The target was a bacterial response regulatory domain-containing protein.

Target sequence: MDGKHVVLVGHCGPDSFILTHAVRSAVPDAHVSLNTDEKQLWQSPADLLLVNRVLDGWYEDDSGLRLIREARKRGVPAMLISNFPEAQTEAEQAGASPGFGKSEVRSDKARRAIRSALGLEESGDADA

Starting binder sequence: GKTYTEAEVKRIMLKMKEDGKRAIRAAKTKKAKRAIFPKALAAKYAFLLEASRSVPIDILAVLSNFKEELHDVVEAN

Backbone model:
């Protein structure tokens, strides 16, 4: 598999379907998988985690922000999925890439956020 | 099935939010608060599915916000 691997962490089935579409719209050859079990989350390499703020699945607690902090310690890129700006600020302060909420999932902002977190945003390279 | 207006959906959604918050605040233990959470989500999801037949609803965004709002009430108490 030559493409990026994006893991959807702690999302229900319908949400995972919509988020998979958003990731593939941003990165057509991305491999997208769903994680619902914390014991399995860290066993496979991932290029980016899309972490639900309130986790759905088998986790130590329901805190996506806790998993953002763990991803930072492990050097795994991650972003928080939440419509709440304060939560996004807290996630970024913990080392996450800028995230987006489910009301923004089809937006240009979400597409750019995914690409930037994967290191794929080249049109702005001359300005960095 | 019942037909809903936009005004009815908004009123019912607000009531569900306030009822959920009130129940969580009233529960004495974290275990009791946690038990309310899935029931409140399931009830709201069932309502949103029914109401979406009559009124355009972004079910994904509404449920996501509701879940986060109730989670914050649990964390605050």
């Amino acid at each position: 598999m030559d493409g990026k691997h994006v893991v959807l962490v702690g999302h229900c089935g319908p949400d995972s379907f919509i988020l998979t579409h958003a990731v593939r719209s941003a990165v057509p050859d991305a491999h997208v998988s769903l994680n619902t079990d914390e014991k399995q989350l860290w066993q496979s390499p991932a290029d980016l985690l899309l972490v639900n703020r309130v986790l759905d699945g088998w986790y130590e607690d329901d805190s996506g922000l806790r998993l953002i902090r763990e991803a930072r310690k492990r050097g795994v890129p991650a972003m928080l999925i939440s419509n709440f700006p304060e939560a996004q600020t807290e996630a970024e302060q913990a080392g996450a890439s800028p995230g987006f909420g489910k009301s923004e999932v089809r937006s240009d902002k979400a597409r750019r956020a995914i690409r930037s977190a994967l290191g794929l945003e080249e049109s702005g390279d001359a300005d960095a | 099935g019942k037909t809903y207006t936009e005004a009815e959906v908004k009123r019912i959604m607000l009531k569900m939010k306030e009822d959920g918050k009130r129940a969580i605040r009233a529960a004495k233990t974290k275990k009791a608060k946690r038990a309310i959470f899935p029931k409140a989500l399931a009830a709201k999801y069932a309502f949103l599915l029914e109401a979406s037949r009559s009124v355009p609803i972004d079910i994904l965004a509404v449920l996501s916000n509701f879940k986060e709002e109730l989670h914050d009430v649990v964390e605050a108490n």

All structures and binding changes described here were predicted by computation rather than measured.

The first candidate carried the binder mutation Leu60Pro, and its predicted effect on affinity was negative. Leu60, near the start of the binder's third helix, had rested against the target's Ile18. With proline there, no reliable bound arrangement emerged, perhaps because the starting design depended on leucine's hydrophobic contact. The starting sequence remained the working design.

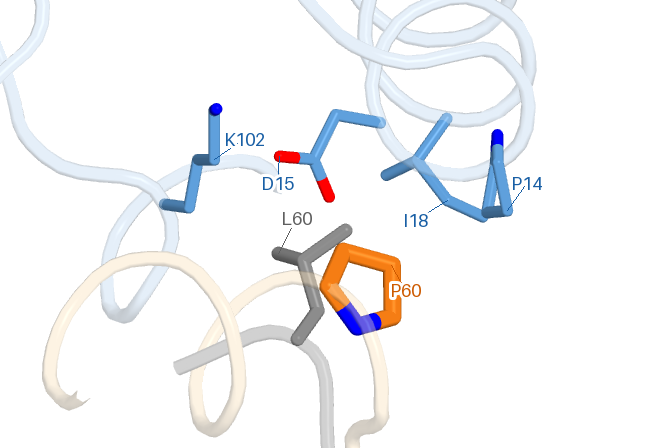
Leu60Pro near the target's Ile18 and Lys102, with the old side chain in gray, the new one in orange and target residues in blue. The close-ups each come from a single predicted structure, whose polar contacts are dashed; the discussion ignores those that don't recur across predictions.

Leu60Gln, at the same position, was expected to reduce affinity. Glutamine offered a polar amide where leucine had given Ile18 a nonpolar partner, a plausible reason why the binder could not be placed with confidence. Leucine stayed.

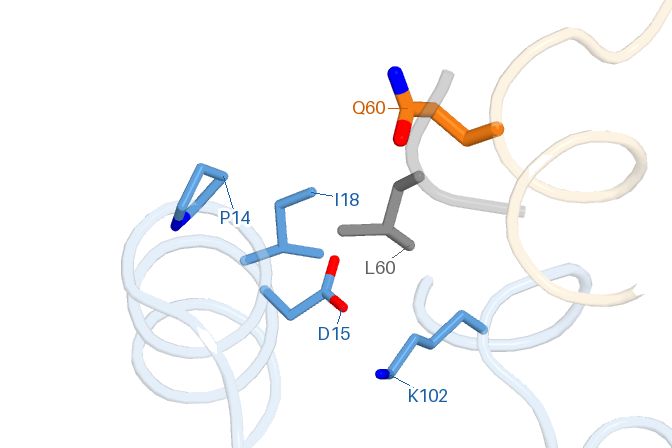
Leu60Gln beside the target's Pro14, Asp15, Ile18 and Lys102.

The next candidate combined Phe37Trp, Leu60Pro, Leu63Phe and Asn65Asp, and was expected to enhance affinity greatly. In the binder's second helix, Trp37 reached the target's Val54, which the smaller phenylalanine had not steadily touched. Pro60 lay against Ile18 and Lys102. Asp65 kept asparagine's hydrogen bond to the target's Asn83 and its contact with Phe84, while fitting more closely against Asn83. Position 63 had no lasting target contact before or after.

Elsewhere, the binder's Ala61 gained contact with Lys102 and its His71 settled against the target's Asp62, while its Glu68 lost some packing against Ser82. No single mutation could be credited, and the contrast with Leu60Pro alone suggested that context mattered. All four entered the working design.

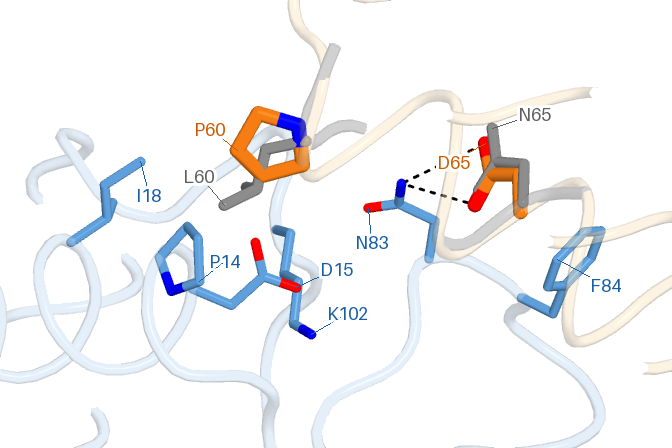
Asn65Asp and Leu60Pro with the target's Ile18, Asn83, Phe84 and Lys102.

For Asp65Ala, Lys67Arg, Glu69Ile and Asp72Gln together, the predicted effect was strongly negative. In the third helix, Lys67 had hydrogen-bonded to the backbone of the target's Val54, Glu69 had leaned on Phe84, and Asp72 had formed a salt bridge with Arg53. Alanine could not supply Asp65's side-chain hydrogen bond, and glutamine lacked Asp72's charge. Either loss might have contributed to the uncertain placement, and the set was dropped.

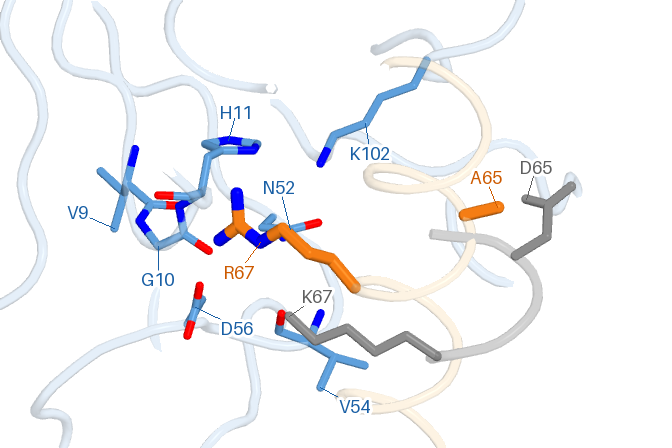
Asp65Ala and Lys67Arg overlaid on the earlier design's pose, with the target's Asn52, Val54 and Asp56.

A large reduction in affinity was expected from Ala61Leu, Ser64Asp, Lys67Arg and Glu68Arg. The binder's Glu68 had paired with Arg53, hydrogen-bonded to Ser82 and touched Phe84, so arginine would bring like charges together. Leucine added bulk where Ala61 met Lys102 and Ser103, whereas Ser64 had only grazed Asn52 and Lys102. Charge reversal was a likely culprit, but no dependable complex was available to check, and nothing was kept.

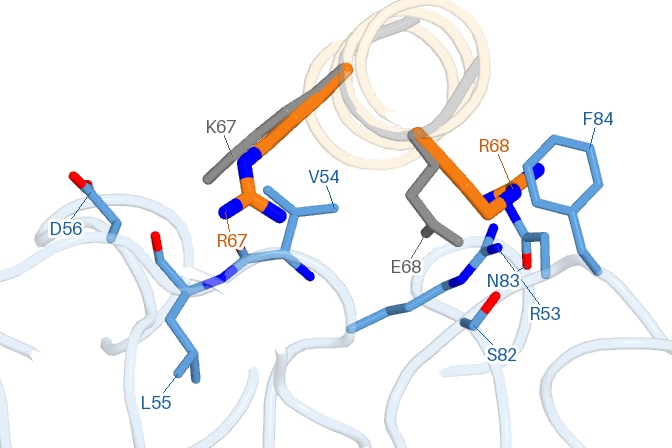
Lys67Arg and Glu68Arg superimposed on the earlier pose, near the target's Arg53, Val54 and Ser82.

Another candidate brought together Ser64Thr, Glu68Arg, Glu69Gln and Asp72Leu, with a sharply negative predicted effect. It removed both of the binder's acidic partners for Arg53, which probably mattered more than the modest changes at positions 64 and 69. Its position on the target was unresolved, and the working design stood.

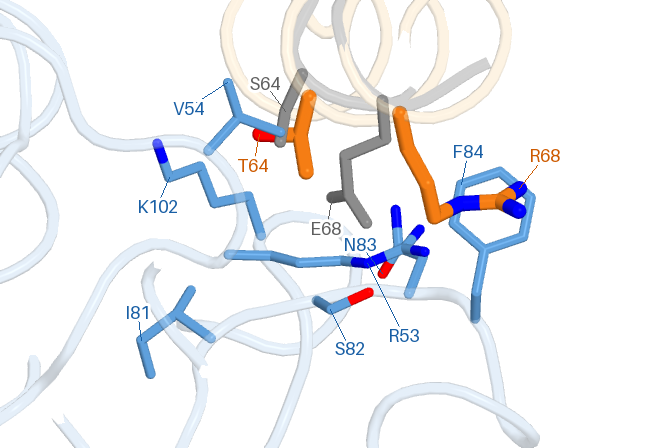
Glu68Arg and Ser64Thr laid onto the earlier pose, with the target's Arg53, Ser82, Phe84 and Lys102.

Glu68Trp with Glu69Ile was expected to reduce affinity substantially. Hydrophobic side chains might seem to suit the target's Phe84, which both glutamates had touched. Tryptophan, however, was bulkier and could not replace the salt bridge to Arg53. No convincing complex formed in the prediction, and both glutamates were retained.

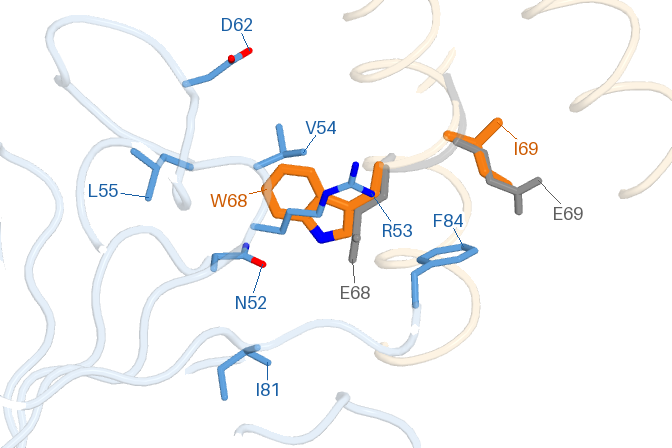
Glu68Trp and Glu69Ile overlaid on the earlier pose, near the target's Arg53, Val54 and Phe84.

Asp65His came next, and its predicted effect was strongly negative. Aspartate had hydrogen-bonded to Asn83 while nestling against that residue and Phe84. Histidine can also form hydrogen bonds, yet this mutation alone left the binding mode uncertain. Its ring may have fitted poorly in a space that had accepted aspartate and asparagine, so Asp65 stayed.

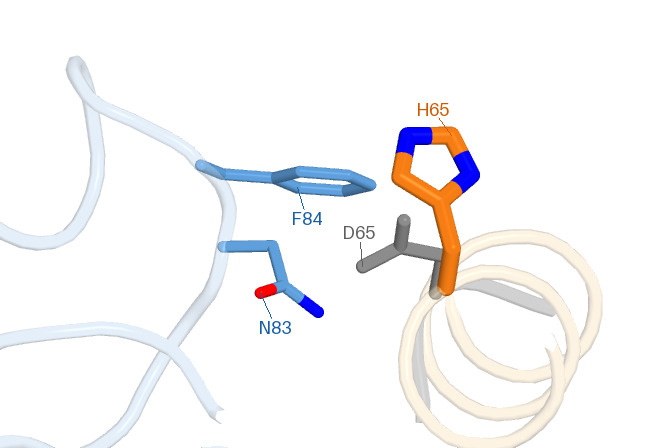
Asp65His beside the target's Asn83 and Phe84.

Affinity was expected to fall steeply with Pro60Glu, Asp65Phe, Lys67Ile and Glu69Ile. Glutamate put a charge where Pro60 had met the nonpolar Ile18, and the new side chains at 65 and 67 could not hydrogen-bond to Asn83 or the Val54 backbone. Without a trustworthy structure, these possible causes could not be separated. The candidate was discarded.

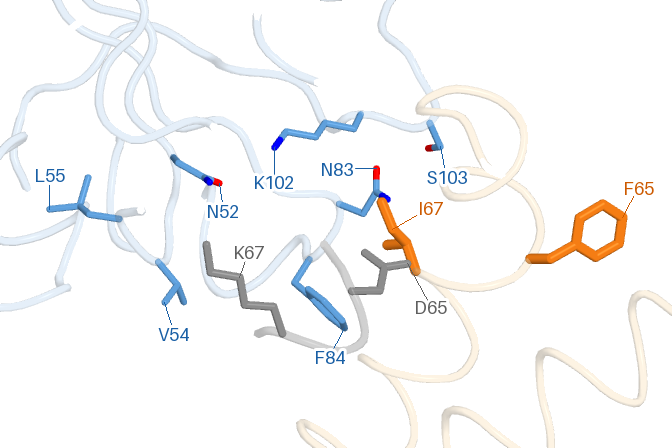
Lys67Ile and Asp65Phe superimposed on the earlier pose, with the target's Val54, Asn83 and Phe84.

The pairing of Pro56Gly and Ala61Ser was expected to enhance affinity. Ser61 preserved alanine's contacts with Lys102 and Ser103, and its hydroxyl added a hydrogen bond to Asn83 with little extra bulk. That bond was a plausible source of the gain. The binder's loop position 56 made no steady target contact, although glycine might have helped by freeing the backbone. Both mutations were carried forward.

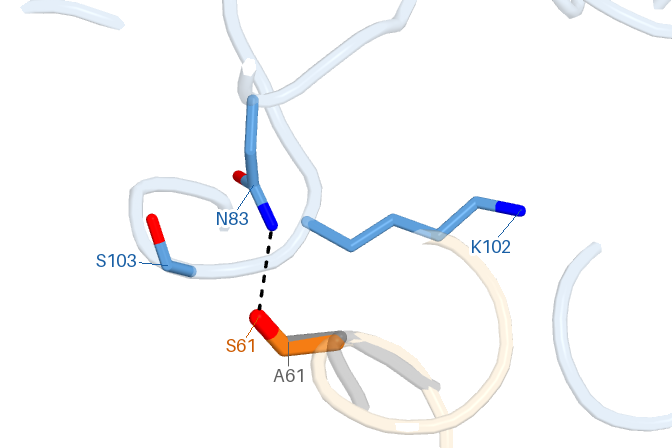
Ala61Ser with the target's Asn83, Lys102 and Ser103.

Pro38Arg, in the binder's second helix, had a positive predicted effect. Neither residue consistently touched the target, so the contacts did not explain it. Replacing proline may have steadied the helix next to Trp37. Arg38 joined the working design.

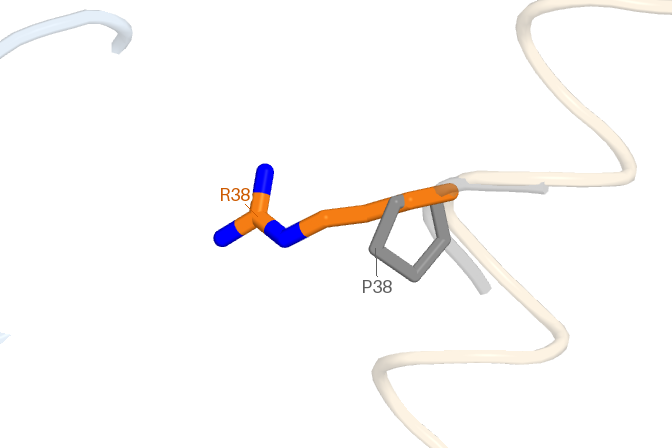
Pro38Arg, with no target residue close enough to be drawn.

With Lys67Leu and Glu69Phe, the predicted effect was heavily negative. By this stage the binder's Lys67 formed a salt bridge with the target's Asp56 as well as its hydrogen bond to the Val54 backbone, and leucine could provide neither. Phenylalanine at 69 offered Phe84 an aromatic neighbor, but the pair yielded no credible bound structure and was not adopted.

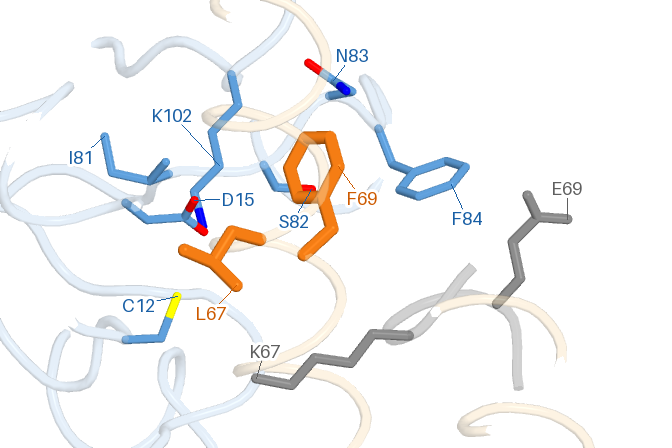
Lys67Leu and Glu69Phe laid onto the earlier pose, with the target's Asn83, Phe84 and Lys102.

Glu68Asp, which shortened the side chain by one methylene, was expected to reduce affinity greatly. Aspartate kept the salt bridge to Arg53 and the contact with Phe84, and it now touched Val54. However, the hydrogen bond to Ser82 and the packing against Arg53 disappeared, and the binder's Asp65 no longer sat snugly against Asn83. This suggested that position 68 needed glutamate's reach as well as its charge. Glu68 was kept.

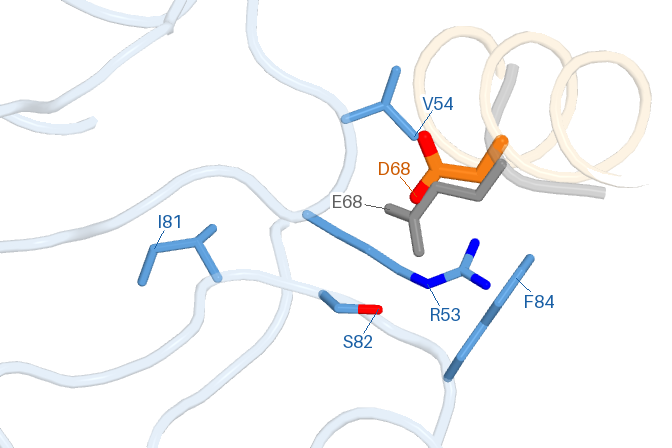
Glu68Asp among the target's Arg53, Val54, Ser82 and Phe84.

A candidate bearing Asp58Pro, Pro60Ser, Ser61Gly and Glu69Asp had a strongly negative predicted effect. The binder's loop residue Asp58 had only brushed Lys102 and Ser103. Serine at 60 offered Ile18 less nonpolar surface, glycine removed the hydroxyl that bonded to Asn83, and aspartate shortened the reach toward Phe84. Any of these might explain why the binder found no well-defined place, and none was retained.

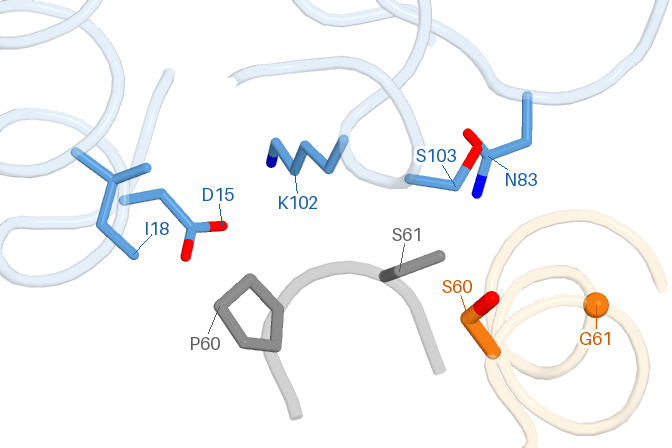
Pro60Ser and Ser61Gly overlaid on the earlier pose, near the target's Ile18, Asn83, Lys102 and Ser103.

Asp58Asn, Ser61Ala, Glu69Gln and Glu75Pro were together expected to reduce affinity by a wide margin. Alanine gave up Ser61's hydrogen bond, although earlier working designs had tolerated it. The binder's Glu75 had sat near the like-charged Asp62 of the target, and proline removed that charge at the risk of disturbing the end of the helix. The complex was too uncertain to assign a cause, and the working design was unchanged.

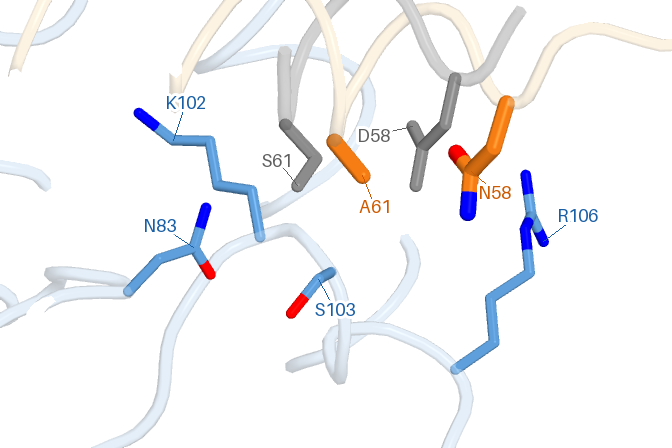
Ser61Ala and Asp58Asn with the target's Asn83, Lys102, Ser103 and Arg106.

The combination of Ser61Tyr, Lys67Gln, Glu68Arg and Glu75Asp had a markedly negative predicted effect. Tyrosine may have crowded Ser61's place by Lys102 and Ser103, glutamine lacked the charge to pair with Asp56, and arginine again opposed Arg53. Aspartate at 75 remained acidic, like the target's nearby Asp62. No reliable placement emerged, and these mutations were set aside.

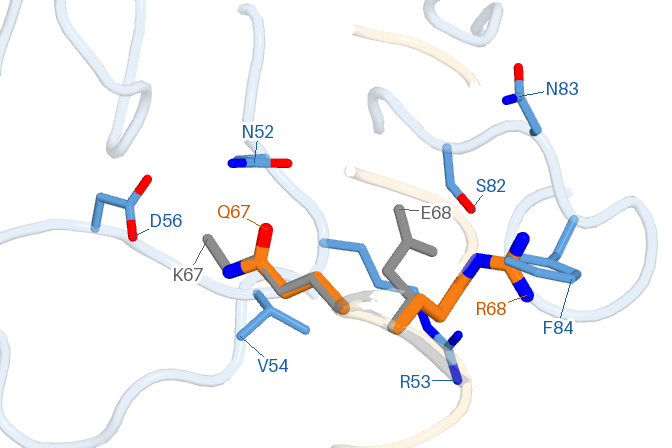
Glu68Arg and Lys67Gln superimposed on the earlier pose, with the target's Arg53, Val54, Asp56 and Ser82.

The best design overall was the one completed by Pro38Arg, which also carried Phe37Trp, Pro56Gly, Leu60Pro, Ala61Ser, Leu63Phe and Asn65Asp. It was expected to have much higher affinity than the starting binder, and its interface was predicted with confidence.

Final binder sequence: GKTYTEAEVKRIMLKMKEDGKRAIRAAKTKKAKRAIWRKALAAKYAFLLEASRSVGIDIPSVFSDFKEELHDVVEAN

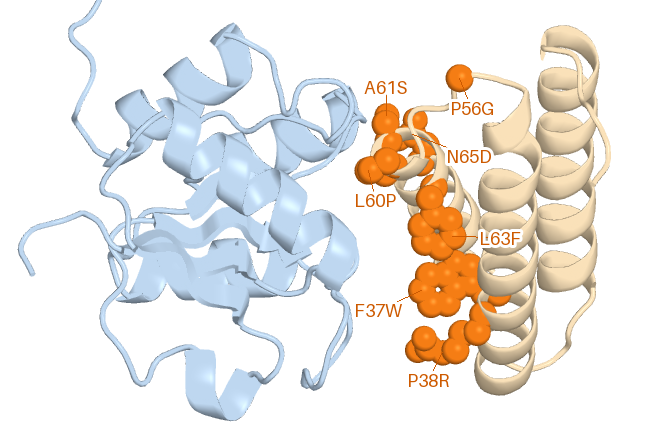
The final complex, with the target in pale blue, the binder in pale orange and side chains that differ from the start as orange spheres.

The predictions favored a binder whose third helix met the target's loops with polar side chains of the right length. The clearest preferences, each tested by a single mutation, were glutamate at 68, spanning Arg53, Ser82 and Phe84, and a compact hydrogen-bonding residue at 65, facing Asn83. They also supported a small serine at 61 for Asn83, lysine at 67 for Val54 and Asp56, glutamate at 69 against Phe84, and aspartate at 72 for Arg53, though these were only changed in groups. The binder's Arg34 and His71 engaged the target's Asp62 but were never varied.

Nonpolar contact was favored between Trp37 and Val54 and between position 60 and Ile18, with proline at 60 helpful or tolerated only alongside other mutations. The changes to avoid, by these predictions, were shortening Glu68 or reversing its charge, putting a ring at 65, placing a polar side chain against Ile18, and trading the helix's hydrogen bonds and salt bridges for hydrophobic bulk.